Interviewer: The target is a ricin-type beta-trefoil lectin domain protein from Streptomyces morookaense.

Target sequence: MNRRYLLVTGAVAATAALSAFAPPADASTPPMPAMLQYQNVATGKCLTADANSVFPQDCNSTSYNQRWVAGGTGPVQLRNVAANTCLDTDGSSVFAQACGSGNQSWILKGANPYQLLNTATGTCVGTDGSSVYAQKCTGGDDQSWKRM

Starting minibinder: QLTEMQKEDLPVLIEIFKKRAKKDPKIARAFKRVLKASKGDPEKLYRYLVMMLQFDDPDENIEEILQ

Backbone model:
Amino acid sequence: MNRRYLLVTGAVAATAALSAFAPPADASTPPMPAMLQYQNVATGKCLTADANSVFPQDCNSTSYNQRWVAGGTGPVQLRNVAANTCLDTDGSSVFAQACGSGNQSWILKGANPYQLLNTATGTCVGTDGSSVYAQKCTGGDDQSWKRM
Amino acid sequence: QLTEMQKEDLPVLIEIFKKRAKKDPKIARAFKRVLKASKGDPEKLYRYLVMMLQFDDPDENIEEILQ
Repeated sequence: MNRRYLLVTGAVAATAALSAFAPPADASTPPMPAMLQYQNVATGKCLTADANSVFPQDCNSTSYNQRWVAGGTGPVQLRNVAANTCLDTDGSSVFAQACGSGNQSWILKGANPYQLLNTATGTCVGTDGSSVYAQKCTGGDDQSWKRM
Repeated sequence: QLTEMQKEDLPVLIEIFKKRAKKDPKIARAFKRVLKASKGDPEKLYRYLVMMLQFDDPDENIEEILQ
């Protein structure tokens, strides 16, 4: 059944060869990884880090202090591209520290927007537009982050 | 293949890793392997550099980064 086409001089060679039997390019290649922003639904501000400090800031896609890479396949570590530190919390304050320690495991709960739920403390990242902090997870807009 | 934002990101990522490689030999070894494996293909280089950001020790995880 696989007759393909067909395929010949002039128009035919171009048609047959290309559609049916090209192996999928990079079918085994993982999806392109991304450096993403997290915009708060309530305030419109983006999750930002500078060294160990985490704070909200007006979104700017050219600021690598607002670009984060998720590592892991269930709970994730969130690494800040510019600061090279990871999102962390003690259950009340949210900060960033050297990656690989502390409470740096987060569940992205929901379906964009997400709550950022800490697996150790059970709290979610929120902001009032001036500070970023951890609090009881409520699902409110102040704890909802659009990944973009 | 790369979006316009990813094309703008790439030179910045290269400079970030050049600076980090000067301070950390594990990053230097991983970055050298990534540059070689990319073979001048900007899409591969972008993928590998962003993959390096997913690991605390990219040298130890170099095989996963290069897949």

Designer: None of these binders has been made or tested, so every structure and outcome here is a prediction.

Interviewer: The first candidate changes the binder's Asp56 to Lys. What does the aspartate do?

Designer: From a loop, it forms a salt bridge with the target's Arg79, hydrogen-bonds to Gln77 and rests against Cys99. The mutation is predicted to impair binding. Lysine only grazes Arg79 and Cys99, probably because its long, positive side chain is unwelcome beside an arginine.

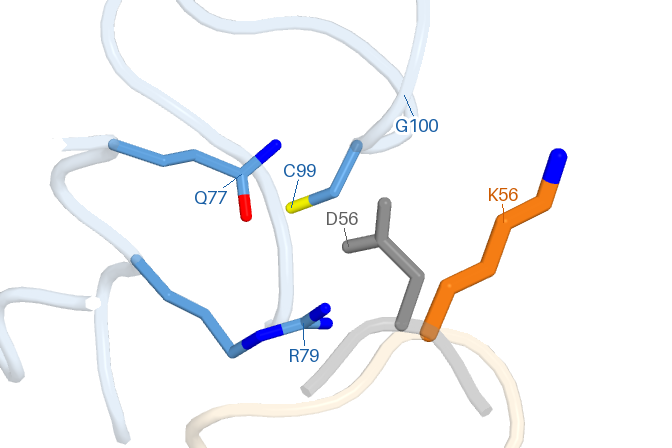
Asp56 to Lys, with the old side chain gray, the new one orange, and target residues Gln77, Arg79, Cys99 and Gly100 blue. The close-ups each come from a single predicted structure, whose polar contacts are dashed; a bond that most other predictions lack is treated as absent in the text.

Interviewer: What about Asp9 to Leu, in the binder's first helix?

Designer: Asp9 lies against the target's Met35 and Tyr64, hydrogen-bonds to that tyrosine and forms a salt bridge with Arg67. Leucine is predicted to be strongly deleterious. The binder has no reliable placement, plausibly because a hydrocarbon side chain can supply neither polar interaction.

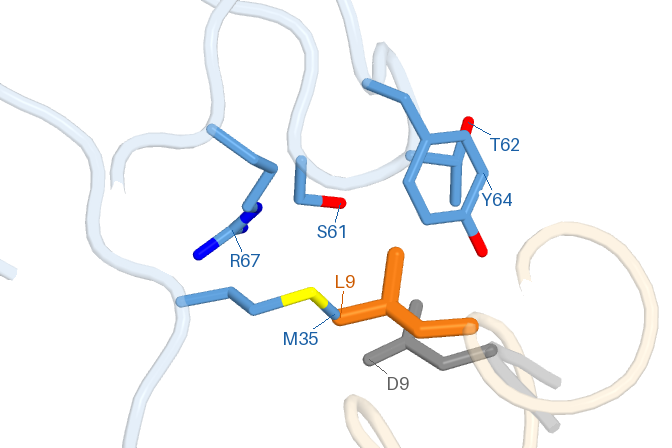
Asp9 to Leu, near the target's Met35, Tyr64 and Arg67.

Interviewer: And Leu13 to Phe, one turn along?

Designer: Leu13 sits against the target's Met35. This mutation is predicted to impair binding severely. The binder's position becomes uncertain, so I can only suggest that the ring is too bulky for the space.

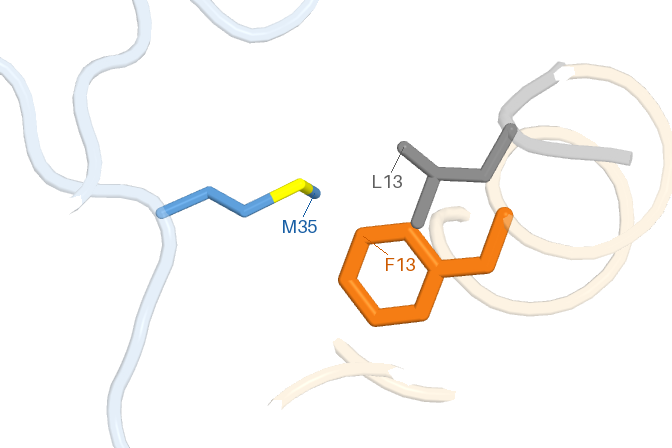
Leu13 to Phe, beside the target's Met35.

Interviewer: How does Leu2 to Val fare?

Designer: Leu2, in the binder's opening loop, just brushes the target's Met32. The prediction is that valine impairs binding. It meets the target's Leu36, and the binder's Asp56 gains a hydrogen bond to the Gly100 backbone. However, the binder's Arg47 loses its backbone bonds to Pro30 and Pro31, and its Leu53 leaves Met35. A shifted pose may cost more than it gains.

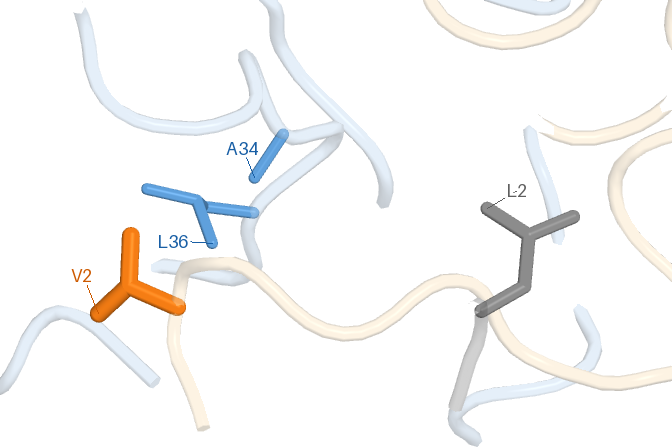
Leu2 to Val, near the target's Ala34 and Leu36, with the old binder overlaid on the new pose.

Interviewer: What happens with Arg47 to Leu, in the third helix?

Designer: Arg47 hydrogen-bonds to the backbone of the target's Pro30 and Pro31 and lies along Met32 and Pro33. Replacing it is predicted to be highly deleterious. No dependable pose emerges, perhaps because leucine lacks the reach and polar tip to follow that loop.

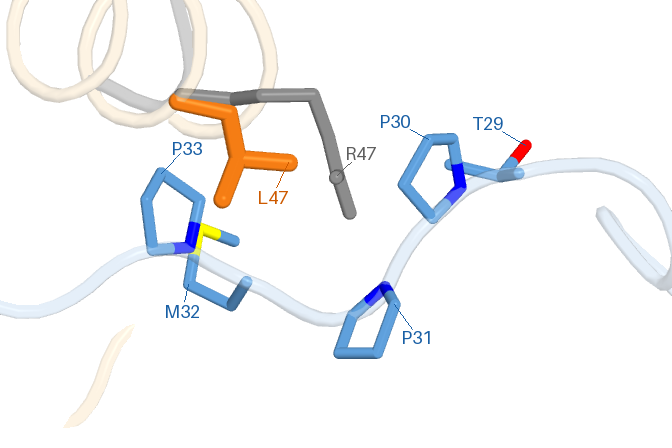
Arg47 to Leu, overlaid on the earlier design's pose, beside target residues Thr29 through Pro33.

Interviewer: And Gln54 to Met, in the same helix?

Designer: Gln54 contacts the target's Val69 and Gly71, on a strand. Methionine is predicted to improve binding, and this becomes the best design so far. It keeps only the Val69 contact, but a nonpolar side chain probably suits that valine better than an amide does.

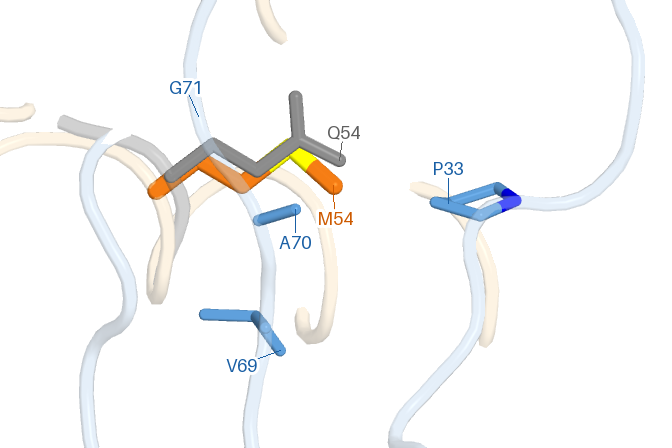
Gln54 to Met, near the target's Pro33, Val69, Ala70 and Gly71.

Interviewer: With Met54 in place, what does Glu43 to Ile do?

Designer: Glu43, in the third helix, leans on the target's Met32. The change is predicted to be neutral and is not kept. Isoleucine hardly reaches Met32, which suggests that this contact contributes little.

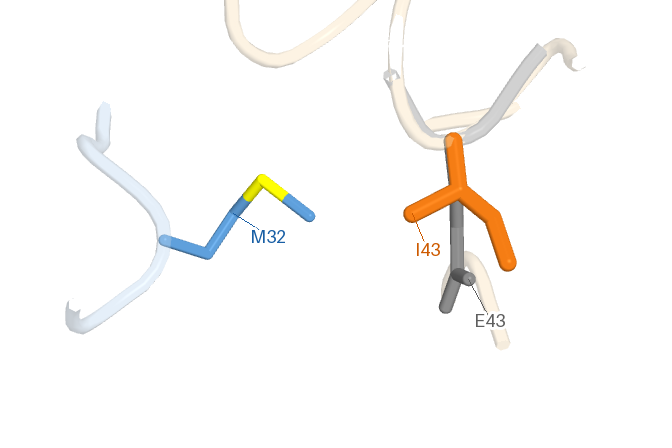
Glu43 to Ile, beside the target's Met32.

Interviewer: The next candidate combines Glu43 to Val with Asp56 to Asn. What is being replaced?

Designer: Glu43 still contacts the target's Met32, while Asp56 has its Arg79 salt bridge and Cys99 contact. Together the mutations are predicted to be beneficial, and both join Met54 in the best design so far. Val43 only skims Met32. Asn56 hydrogen-bonds to Gln77 and Arg79 and stays against Cys99, so a short amide appears to fit there without a charge. Neither mutation appears alone, so the credit cannot be divided.

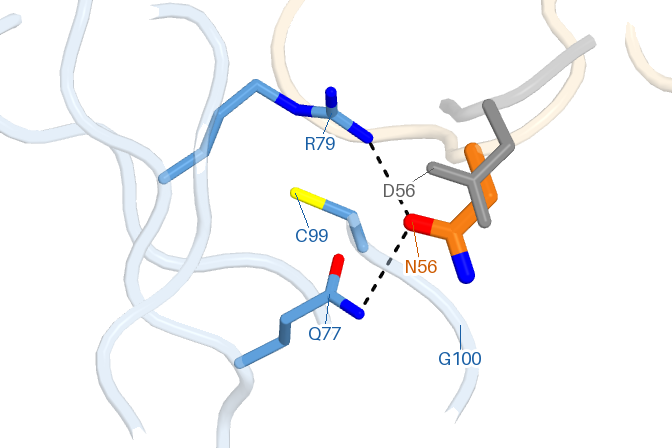
Asp56 to Asn, among the target's Gln77, Arg79, Cys99 and Gly100.

Interviewer: On that design, how does Asp9 to Ser turn out?

Designer: Asp9 still touches the target's Met35 and makes its polar links to Tyr64 and Arg67. Serine is predicted to impair binding, though less than leucine does. Only a contact with Tyr64 survives, without the hydrogen bond. Being small and polar seems insufficient, and the carboxylate probably matters.

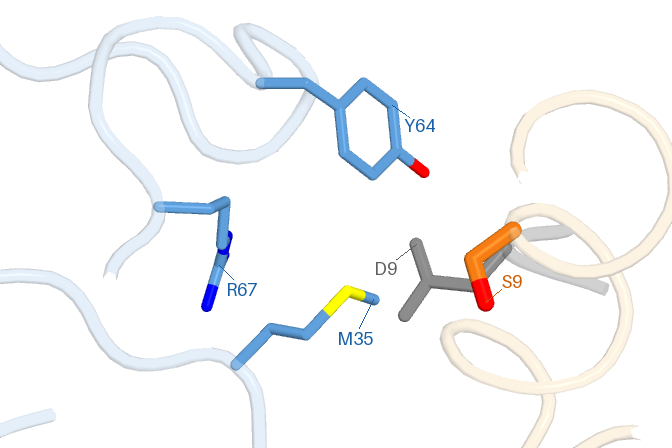
Asp9 to Ser, near the target's Met35, Tyr64 and Arg67.

Interviewer: What about Arg47 to Leu in this newer background?

Designer: Here Arg47 lies along the target's Met32 and Pro33 without the backbone hydrogen bonds. The mutation is again predicted to be strongly deleterious. Leucine retains Met32 but loses Pro33, which the binder's Met54 now touches. Arginine's value therefore seems to go beyond those bonds, perhaps to its length or charge, though the contacts don't explain so large a loss.

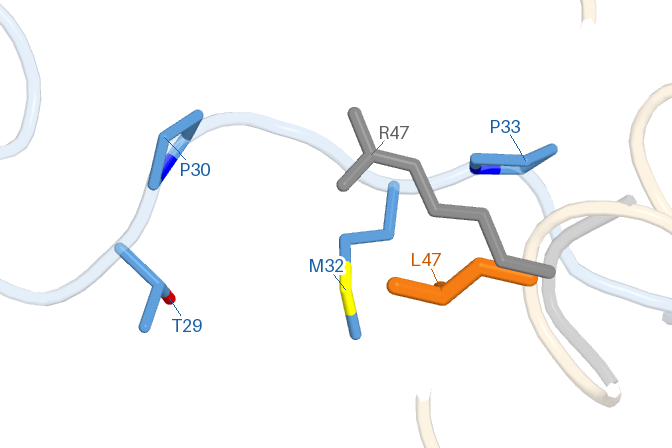
Arg47 to Leu, beside the target's Thr29, Pro30, Met32 and Pro33.

Interviewer: And Asn56 to Glu?

Designer: Asn56 hydrogen-bonds to the target's Gln77 and Arg79 and touches Cys99. Glutamate is predicted to be deleterious. It forms a salt bridge with Arg79 but gives up Gln77 and Cys99. Since both glutamate and lysine are longer than the residues they replace, this site likely prefers a short side chain.

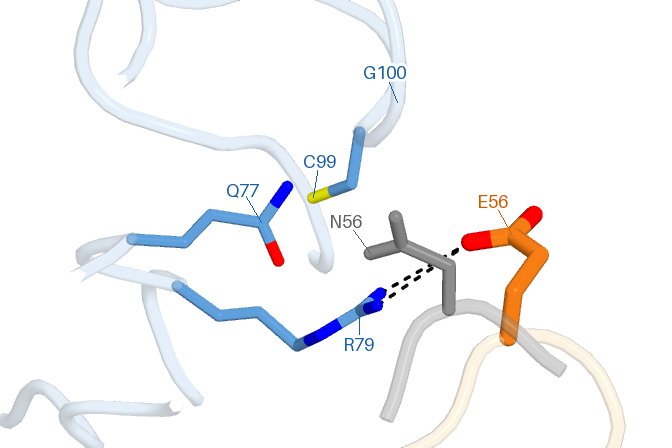
Asn56 to Glu, among the target's Gln77, Arg79, Cys99 and Gly100.

Interviewer: Another candidate pairs Asp9 to Tyr with Arg20 to Gly. What do those positions touch?

Designer: Asp9 engages the target's Met35, Tyr64 and Arg67. Arg20, further along the first helix, hydrogen-bonds to the Val81 backbone and to Asn84, which it also lies against. The pair is predicted to impair binding greatly. The binder cannot be placed with confidence. Losing Asp9 might suffice, given its other replacements, but glycine also removes a side chain and can destabilize a helix, so either could be responsible.

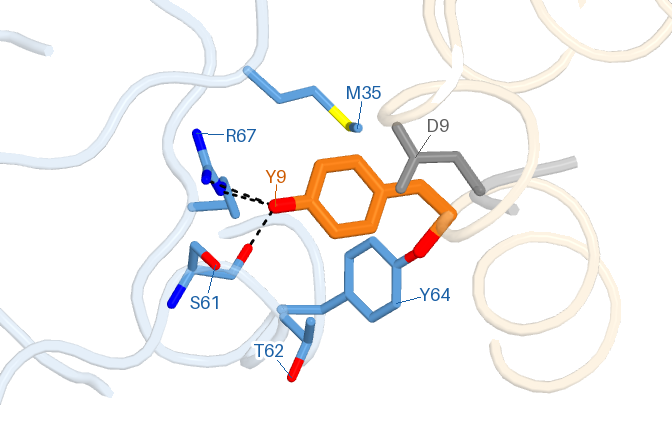
Asp9 to Tyr, near the target's Met35, Tyr64 and Arg67.

Interviewer: What comes of Tyr46 to Met?

Designer: Tyr46, in the third helix, rests on the target's Met32. Methionine is predicted to leave binding about the same and is not carried forward. It preserves that contact, while the binder's Val50 picks up Val69 and its Met54 picks up Pro33. Nonpolar surface seems to be enough, with no need for a ring.

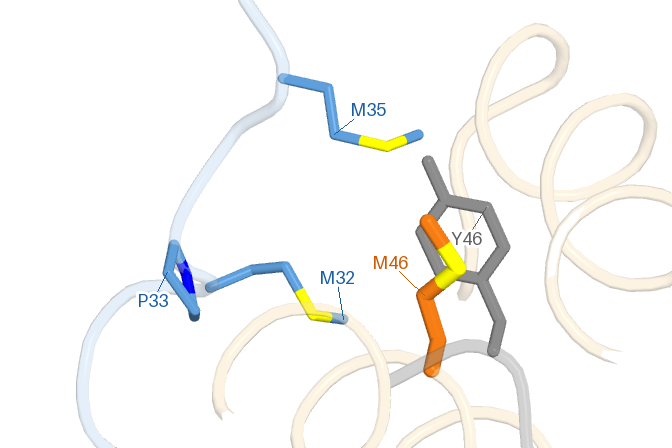
Tyr46 to Met, near the target's Met32, Pro33 and Met35.

Interviewer: And Tyr46 to Arg?

Designer: This takes away the same tyrosine from the target's Met32, and it is predicted to impair binding. Arginine makes only glancing contact with Met32, Pro33 and Met35. A charged group probably suits that hydrophobic stretch poorly.

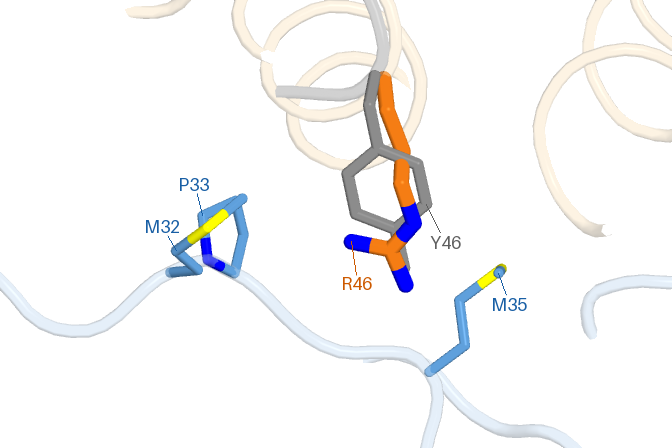
Tyr46 to Arg, near the target's Met32, Pro33 and Met35.

Interviewer: How about Arg20 to Trp?

Designer: Arg20 supplies hydrogen bonds to the target's Asn84 and Val81 backbone. The swap is predicted to be neutral, so arginine stays. Tryptophan lies against both residues without those bonds, and its broad ring may compensate for them.

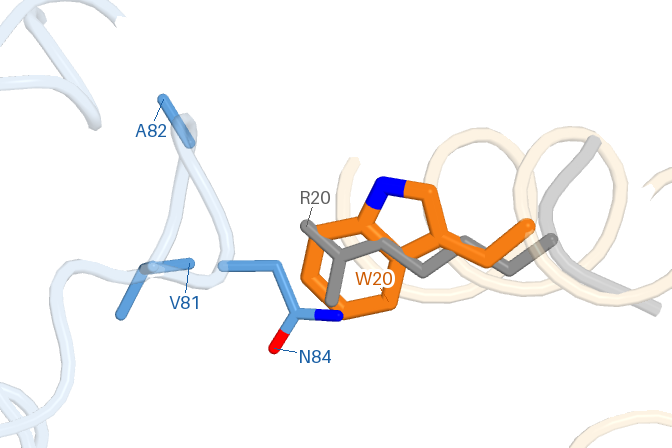
Arg20 to Trp, beside the target's Val81, Ala82 and Asn84.

Interviewer: What does Val12 to Glu do?

Designer: Val12, in the first helix, touches the target's Tyr64. Glutamate is predicted to make little difference to binding and is not adopted. It also contacts Tyr64, possibly through its carbon chain while its charge stays in water.

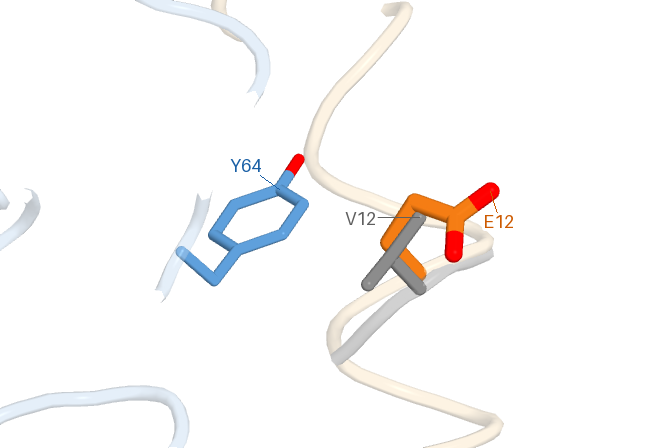
Val12 to Glu, beside the target's Tyr64.

Interviewer: And Met5 to Gln?

Designer: Met5, early in the first helix, lightly brushes the target's Ser61 and Arg67. The mutation is predicted to improve binding and is kept. Glutamine grazes the same residues, plus Tyr64. An amide may suit this polar edge better, but such faint contacts don't establish the reason.

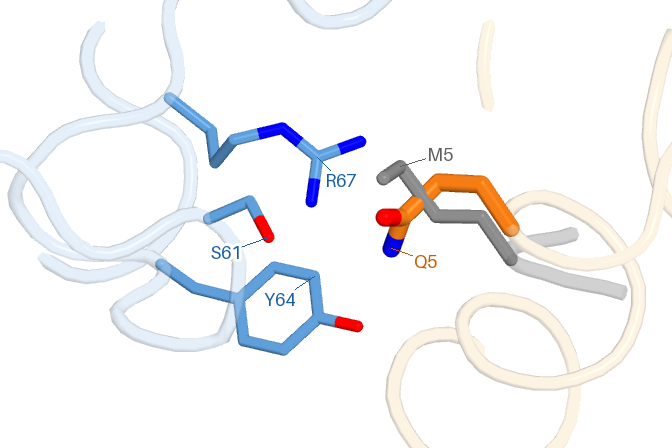
Met5 to Gln, near the target's Ser61, Tyr64 and Arg67.

Interviewer: Which design is best overall?

Designer: That one, which carries Met5 to Gln, Glu43 to Val, Gln54 to Met and Asp56 to Asn. It is predicted to bind far better than the starting design, with a confidently modelled interface.

Final sequence: QLTEQQKEDLPVLIEIFKKRAKKDPKIARAFKRVLKASKGDPVKLYRYLVMMLMFNDPDENIEEILQ

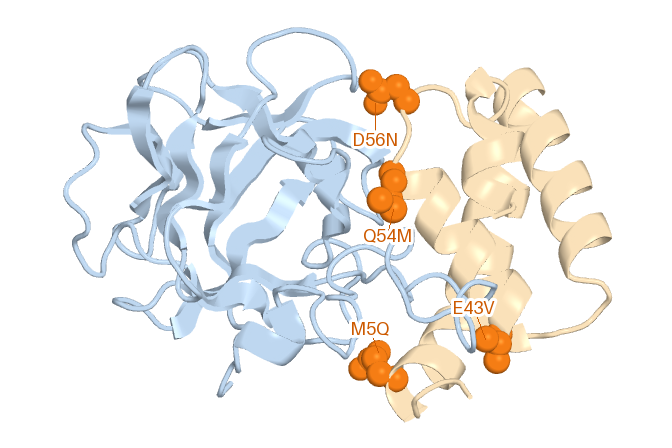
The final complex, with the target pale blue, the binder pale orange and the side chains that differ from the start as orange spheres.

Interviewer: So what does this target want from a binder?

Designer: On the binder's first helix, the predictions favor Asp9 facing the target's Tyr64 and Arg67, and Leu13 against Met35. Position 20 accepts arginine or tryptophan near the target's Val81 and Asn84, position 12 accepts valine or glutamate, and position 5 prefers glutamine to methionine.

On the third helix, they favor Arg47 along the target's Pro30 to Pro33 loop, with tyrosine or methionine at 46 against Met32. The binder's Val50, Met51, Leu53 and Met54 form a nonpolar surface over the target's Pro33 to Met35, Val69 and Val81, although only position 54 is varied here. The backbones of the binder's Leu53 and Phe55 hydrogen-bond to the target's Arg79. Beside them, position 56 suits a short polar residue, with asparagine favored in combination with Val43.

The predictions argue against replacing the binder's Asp9, or placing valine at 2, phenylalanine at 13, arginine at 46, leucine at 47, or a long charged side chain at 56.